Designing a minibinder against a YCII-related domain-containing protein

The target is a YCII-related domain-containing protein, with the sequence: MQFLLLVYLDATLLDTLPDGEADSMMRHCFANADVMHQQGQLLQAQQLEPATTARSVRVRSGAVRVSDGPFAETKEVLGGFNLIEAADMDEALRIAATFPWAATGCIEVRPVRDMHAVRRQVGAPAGDLSVQRHNVSVTSPNASGNVDAA

The starting binder is: SEEENLSEDDKKFLEELVKLFEERFEELREELENGDISIEEFAIRFLRFGFGLLDKIKENNPISNDLYQAIFSQIMKFLGRVRDLYEEYQAQ

Predicted structure:
């Protein structure tokens, strides 16, 4: 089964870390992610640019409306995601708990729907928009978000 | 889970490491309570200890991926406890 790990960051404590400690934490996070990828557990991992680069788009009464910033201002801000393979939710939760972001923020674990089944139910042609053609992308930390998603 | 795949020797080694982490955590907690260090310095010192020890273990011995992941997971559990203290310290 596939699960999406949505990484929400609270940078309050992590922003206090000196660059040396932050870099060391990220090196261990990448080492752990590489092992998970080699074992087939981690399919994709991406960090997002800072929330200040985000824009939101809505269409209301026929008008396109664009606003700056993230969808909502929250203490824990979406910083990245991981796509994992796990047998069940219990295993997915155990995997999520190994990321530092679970300790310093929040990881929302969501099962990915079986899109082949959804297509069959609605009479859509068989297709797969979730094809993994490349291995897990290893993202570089940014200065202000160097402890974002692994 | 990572512990389910560990040999008996690795389980014992992990248990000894957790004792060392707990001892270091309590040492730092006492320094924090005495006002000798800040909560930020607590976090820095604990992470140095945890990841420094993991690096030293890797340099001195081949370890399985399962043991590496188990040690990493334990460091993260302690980081969660540090975060809990940080939130208490920032609360009024």
């Amino acid at each position: 089964m596939q699960f999406l790990l949505l990484v929400y960051l609270d940078a309050t404590l992590l922003d206090t870390l000196p660059d040396g400690e932050a870099d060391s934490m990220m090196r261990h996070c990448f080492a752990n992610a590489d092992v998970m990828h080699q074992q087939g557990q981690l399919l994709q991992a991406q960090q997002l640019e800072p929330a200040t680069t985000a824009r939101s788009v809505r269409v209301r009464s026929g008008a396109v409306r664009v606003s700056d910033g993230p969808f909502a201002e929250t203490k824990e801000v979406l910083g990245g995601f991981n796509l994992i393979e796990a047998a069940d939710m219990d295993e997915a939760l155990r995997i999520a708990a190994t990321f530092p972001w679970a300790a310093t923020g929040c990881i929302e674990v969501r099962p990915v729907r079986d899109m082949h089944a959804v297509r069959r139910q609605v009479g859509a042609p068989a297709g797969d928009l979730s094809v993994q053609r490349h291995n897990v992308s290893v993202t570089s930390p940014n200065a202000s978000g160097n402890v974002d998603a692994a | 889970s990572e512990e389910e795949n560990l040999s008996e020797d690795d389980k014992k080694f992990l248990e000894e490491l957790v004792k060392l982490f707990e001892e270091r955590f309590e040492e730092l907690r006492e320094e924090l309570e005495n006002g000798d260090i800040s909560i930020e310095e607590f976090a820095i010192r604990f992470l140095r200890f945890g990841f420094g020890l993991l690096d030293k273990i890797k340099e001195n011995n081949p370890i399985s991926n399962d043991l590496y992941q188990a040690i990493f997971s334990q460091i993260m559990k302690f980081l969660g406890r540090v975060r809990d203290l940080y939130e208490e310290y920032q609360a009024q």

Every structure and binding effect described here is a computational prediction, not a measurement.

The first design makes Ile71Leu and Arg83Lys in the binder, a predicted gain for binding. Position 71 has no steady contact before or after. On helix 3, Arg83 forms a salt bridge with target Glu76, whereas Lys83 pairs with Asp10 and packs against Leu13 as well as Thr104. The new pairing may explain the gain, though neither substitution is tested alone. This becomes the current lead.

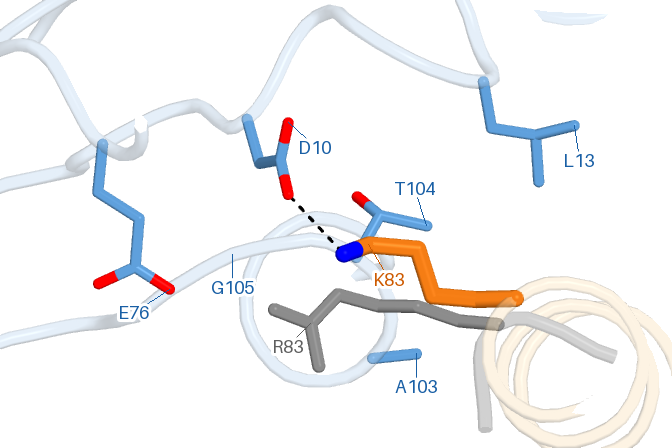
Arg83Lys near target Asp10, Leu13, Glu76 and Thr104, with the old side chain gray, the new one orange and target residues blue. Each close-up shows one of several predicted models, with close polar atoms joined by dashes; only those that persist from model to model count as bonds in the text.

With Tyr68Trp, Gly80Ala and Tyr86Gln, the binder is predicted to be far looser than the current lead and finds no reliable pose. In the lead, Tyr68 hydrogen-bonds to target His28 and packs against Ala31 and Asn32. Tryptophan is bulkier and lacks the hydroxyl, while glutamine at 86 removes a ring from target Thr12, Leu13 and Thr16. Either could be costly.

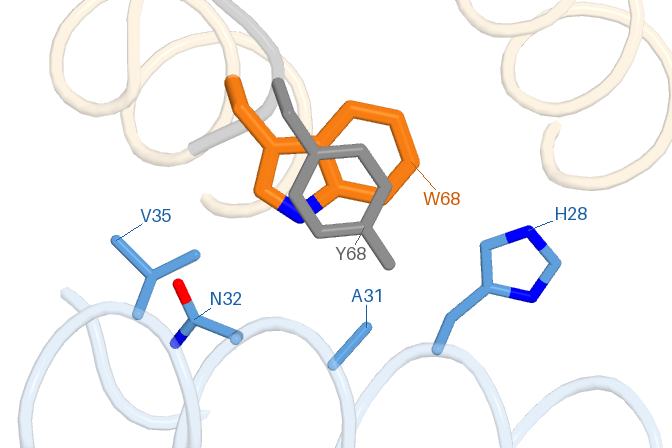
Tyr68Trp beside target His28, Ala31, Asn32 and Val35.

Glu40Asp, Phe72Glu and Leu79Lys leave a much weaker binder in the prediction, with no convincing placement. The lead's Phe72 sits among target His28, Cys29, Asn32 and Pro100, and Leu79 rests on Thr104. Burying charges in place of these hydrophobic side chains is probably expensive.

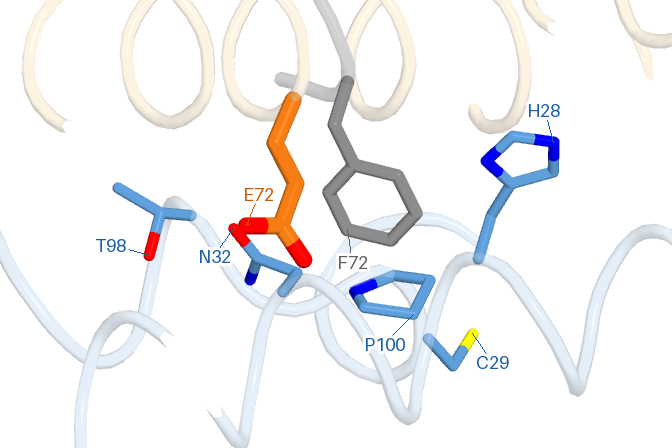
Phe72Glu laid onto the lead's pose, among target His28, Cys29, Asn32 and Pro100.

In this model, Asp9Glu, Met76Val and Tyr86Phe appear to improve binding. Met76 packs only on target Pro100, but the shorter, branched Val76 also meets Thr98 and Phe99. The binder's Leu79 gains target Pro100 and Ala103, and its Val82 reaches Leu13, suggesting that helix 3 seats more snugly. Phe86 keeps the tyrosine's packing, and position 9 stays off the interface. All three substitutions enter the current lead.

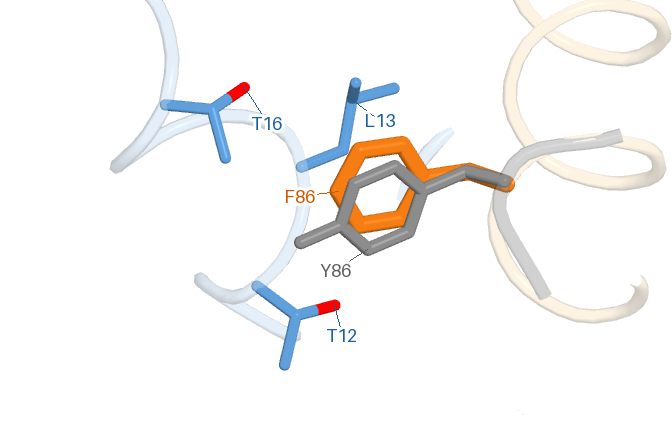
Tyr86Phe against target Thr12, Leu13 and Thr16.

Arg48Asn, Phe72His and Phe86Ser are a large predicted loss for binding, and the complex is no longer modelled with confidence. Asparagine cannot replace the salt bridge from Arg48 to target Glu21, histidine is smaller and more polar than Phe72, and serine offers little to cover target Leu13. The blame cannot be divided.

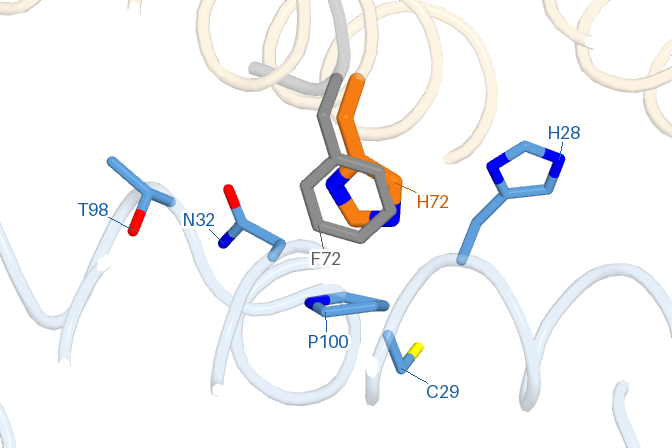
Phe72His laid onto the lead's pose, among target His28, Cys29, Asn32 and Pro100.

A design with Leu47Ile, Leu54Phe and Phe72Leu is expected to bind far more loosely than the current lead, and its position is unresolved. In the lead, Leu47 touches target Leu17, while Leu54 and Phe72 both pack on His28. All the replacements are hydrophobic, so shape may be the problem: a ring at 54 could crowd that histidine, and leucine at 72 could leave a gap.

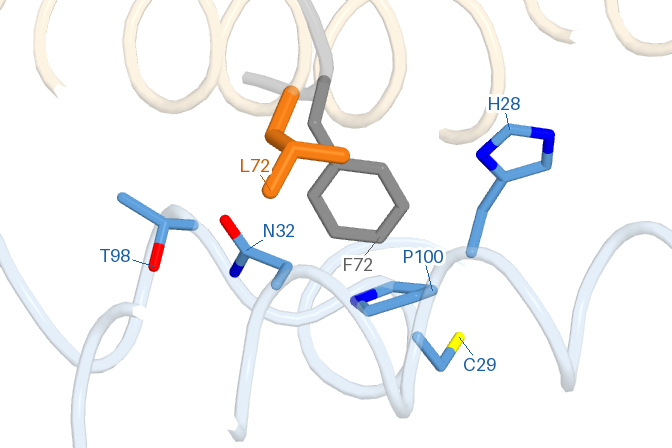
Phe72Leu laid onto the lead's pose, among target His28, Cys29, Asn32 and Pro100.

Lys58Val, Asn65Ser and Val82Ile leave an about equally good binder by prediction. Lys58 only grazes target His28 and Ala31, so valine gives up little. Ser65 still packs on target Val35, and Ile82 on Leu13. These positions seem tolerant, and the lead is unchanged.

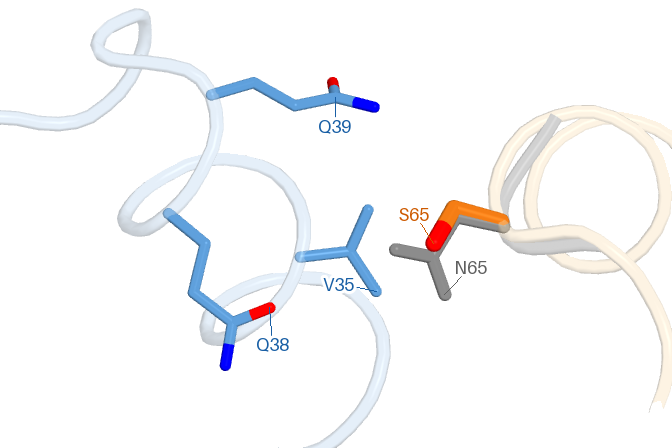
Asn65Ser beside target Val35, Gln38 and Gln39.

In the model, Leu47Ile, Asn61Leu and Glu87Asp appear to make the binder better at binding the target. Ile47, on helix 2, keeps the contact with target Leu17, and loop position 61 has no steady partner. Asp87 loses the glutamate's salt bridge to target Lys75 and remains near the like-charged Asp10. The binder's Lys83 gains target Ala103, while Val82 leaves Leu13. These contacts do not explain the improvement. The design becomes the current lead, which suggests Leu47Ile was not the main trouble earlier.

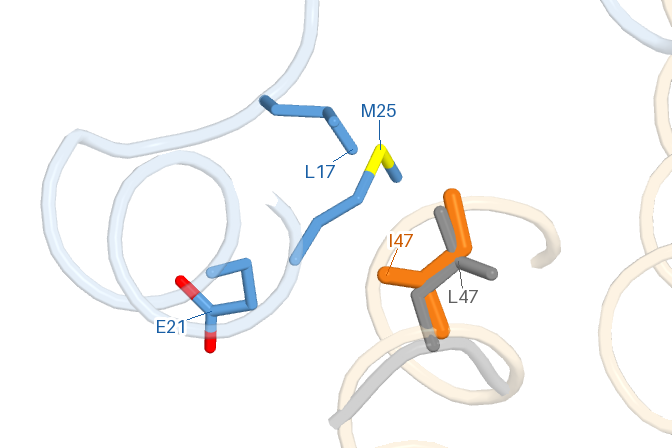
Leu47Ile near target Leu17, Glu21 and Met25.

Ile44Val, Tyr68Phe and Phe86Leu are a predicted loss for binding. Phe68 still packs on target Ala31 and Asn32 and adds Val35, but the hydrogen bonds to His28 and its backbone are gone. Val44 keeps target Pro18 but loses Glu21, while Leu86 retains the old partners. The binder's Asp55 and Leu79 also lose contacts, and a new bond from Asp66 to target Gln39 apparently does not compensate. The missing hydroxyl is a plausible contributor.

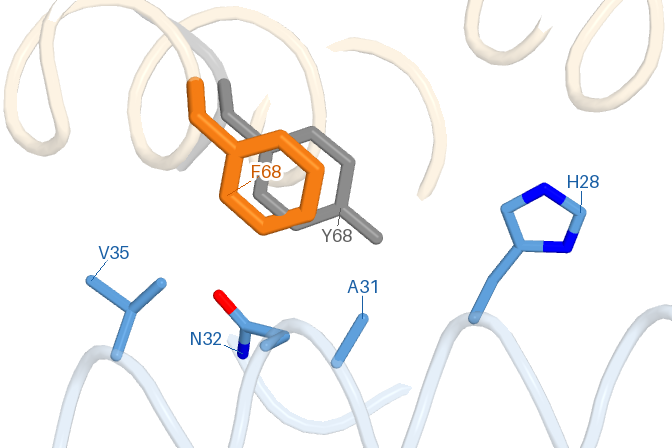
Tyr68Phe beside target His28, Ala31, Asn32 and Val35.

With Leu54Phe, Tyr68Lys and Phe72Ser, predicted binding is far looser than the current lead's, with no dependable pose. All three original side chains contact target His28. Flexible lysine and small serine probably cannot rebuild the surface that the two aromatic rings present there.

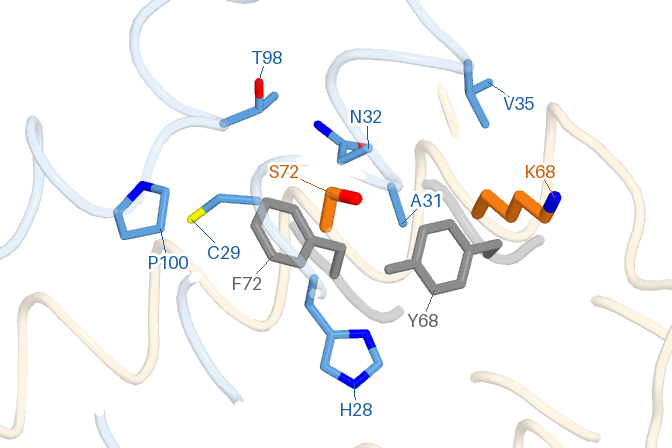
Phe72Ser and Tyr68Lys laid onto the lead's pose, near target His28, Ala31, Asn32 and Pro100.

Phe51Leu, Asp55Ser and Tyr68Lys leave a far weaker binder in the calculation, again without a trustworthy placement. On helix 2 of the lead, Phe51 packs on target Met25 and His28, and Asp55 hydrogen-bonds to Ser24 and His28. Shortening both while replacing Tyr68 likely strips support from several sides of the histidine.

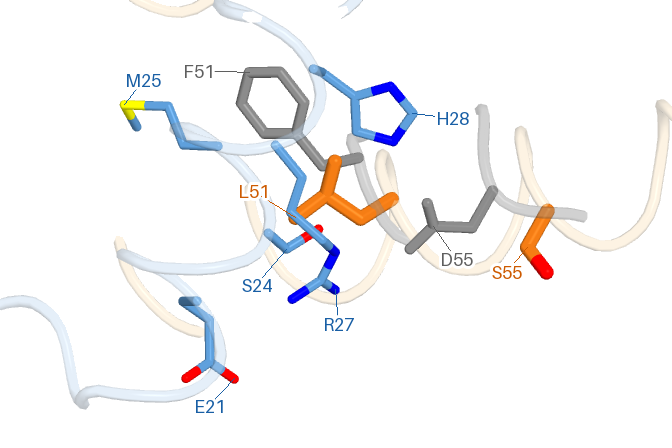
Phe51Leu and Asp55Ser laid onto the lead's pose, near target Ser24, Met25 and His28.

In this model, Glu40Val and Tyr68Leu appear to make binding much worse, and no clear pose emerges. The lead's Glu40 simply packs on target Thr16, whereas Tyr68 supplies both a ring and hydrogen bonds. Leucine offers neither, making it the likelier cause, though the valine is not cleared.

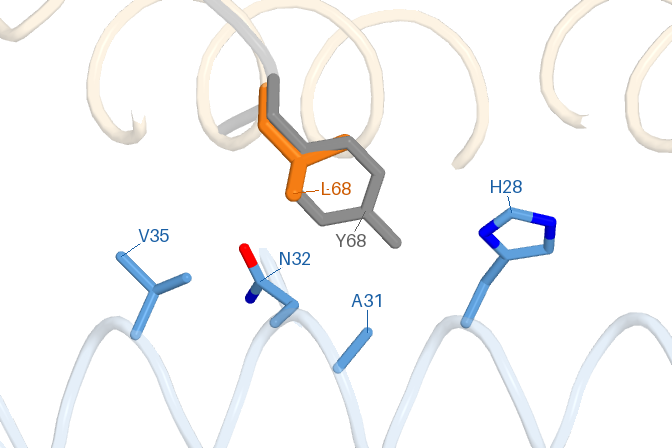
Tyr68Leu laid onto the lead's pose, beside target His28, Ala31 and Asn32.

Asp36Glu, Gly50Asp and Phe86Tyr are predicted to be binding-neutral. Positions 36 and 50 make no steady target contact. Tyr86 keeps target Thr12 and Leu13, reaches Thr16 and hydrogen-bonds to the Thr12 backbone, yet the design gains nothing, perhaps because water serves an exposed hydroxyl just as well. The lead stays.

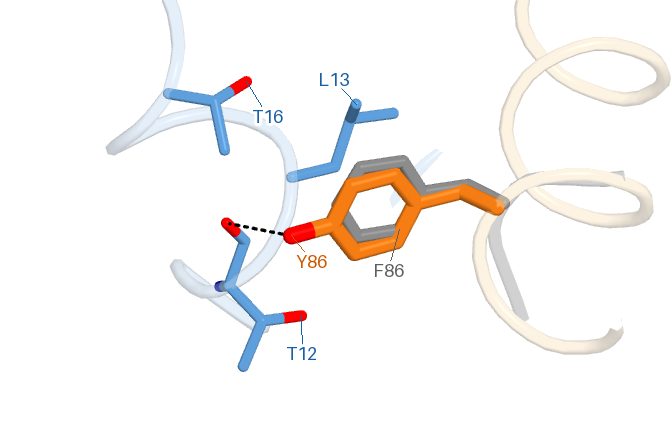
Phe86Tyr against target Thr12, Leu13 and Thr16.

Val76Met, Phe86Tyr and Asp87Glu give a binder expected to be far looser than the current lead. Met76 keeps target Pro100 but loses Thr98 and Phe99, and the binder's Leu79 and Lys83 both lose Ala103, with Leu79 also leaving Pro100. Glu87 regains the salt bridge to target Lys75, and Tyr86 packs as phenylalanine does. Since tyrosine was just tolerated, the longer methionine disturbing helix 3 is the most appealing explanation, although Glu87 may share responsibility.

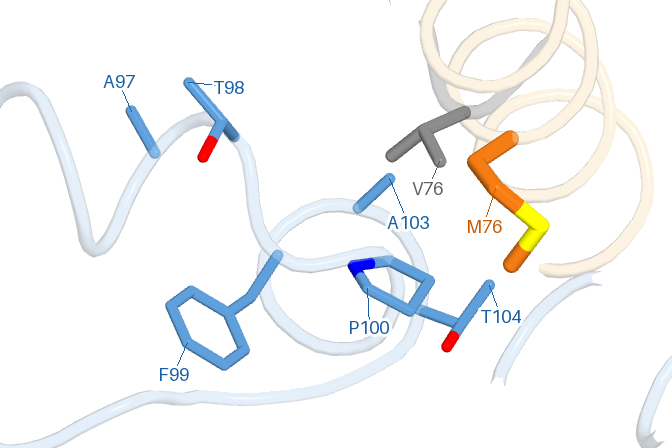
Val76Met near target Thr98, Phe99, Pro100 and Ala103.

Asn65Ile, Tyr68Ile and Leu79Val leave a much weaker binder in the prediction. Ile68 makes no hydrogen bonds to target His28 and only brushes Asn32. Val79 keeps target Ala103 but loses Pro100 and Thr104, and even the unchanged Phe72 loses Cys29 and Pro100. Ile65 adds target Gln39, but that seems a poor trade for a loosened center.

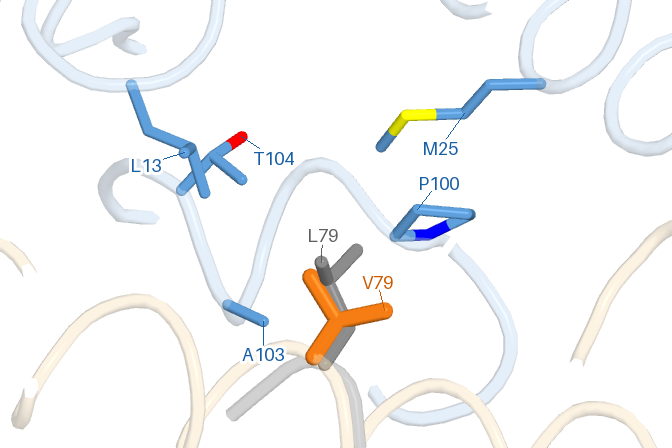
Leu79Val near target Pro100, Ala103 and Thr104.

In this model, Glu8Pro, Asn65Asp and Phe86Tyr appear to leave binding no better or worse. Position 8, on helix 1, has no steady target contact, and Asp65 packs on target Val35 as asparagine does. Tyr86 adds Thr16 to its partners, again without evident benefit, so the lead is retained.

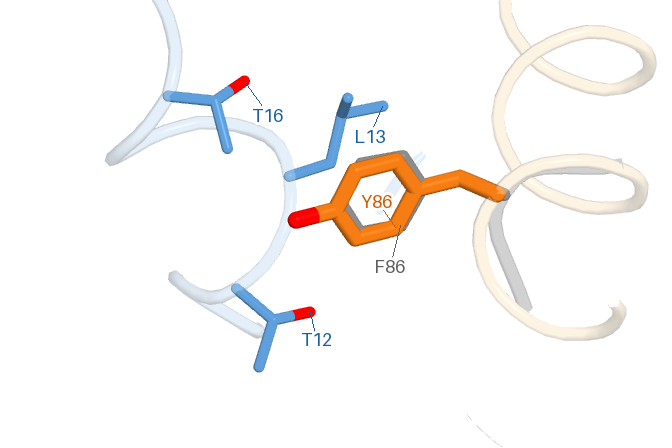
Phe86Tyr beside target Thr12, Leu13 and Thr16.

The best design overall carries Asp9Glu, Leu47Ile, Asn61Leu, Ile71Leu, Met76Val, Arg83Lys, Tyr86Phe and Glu87Asp. It is predicted to bind far better than the starting binder, with a confidently modelled interface. Its sequence is: SEEENLSEEDKKFLEELVKLFEERFEELREELENGDISIEEFAIRFIRFGFGLLDKIKENLPISNDLYQALFSQIVKFLGRVKDLFDEYQAQ

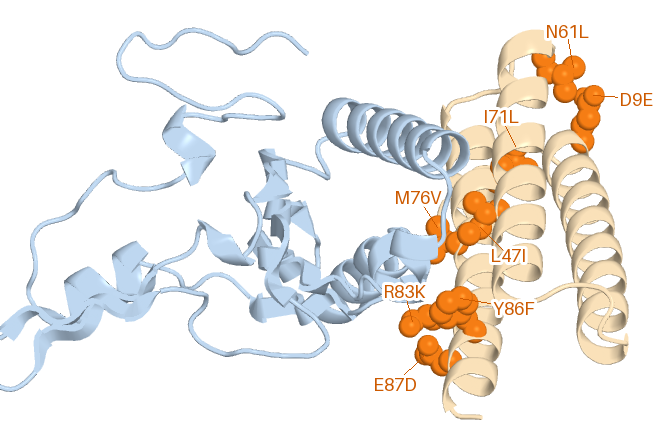
The final complex, with the target pale blue, the binder pale orange and side chains that differ from the start as orange spheres.

The predictions favor a binder that surrounds target His28 with helices 2 and 3. Tyr68 supplies a ring and hydrogen bonds, and Phe72 fills the space toward target Cys29, Asn32 and Pro100. Every design replacing either fares worse, though always with other substitutions present. Phe51, Leu54 and the hydrogen-bonding Asp55 complete that surround.

Farther along helix 3, the favored arrangement has compact valine at 76 against target Thr98 to Pro100, leucine at 79 reaching Ala103 and Thr104, lysine at 83 pairing with Asp10, and either phenylalanine or tyrosine at 86 over Thr12 and Leu13. Aspartate at 87 accompanies the best result for no clear reason. On helix 2, the best design has isoleucines at 44 and 47 against target Pro18 and Leu17, and Arg48 paired with Glu21. Position 65 accepts small polar side chains. The predictions argue against burying charge at 72 or 79, shrinking the central aromatics, returning to methionine at 76, or trading central packing for extra contacts at the rim.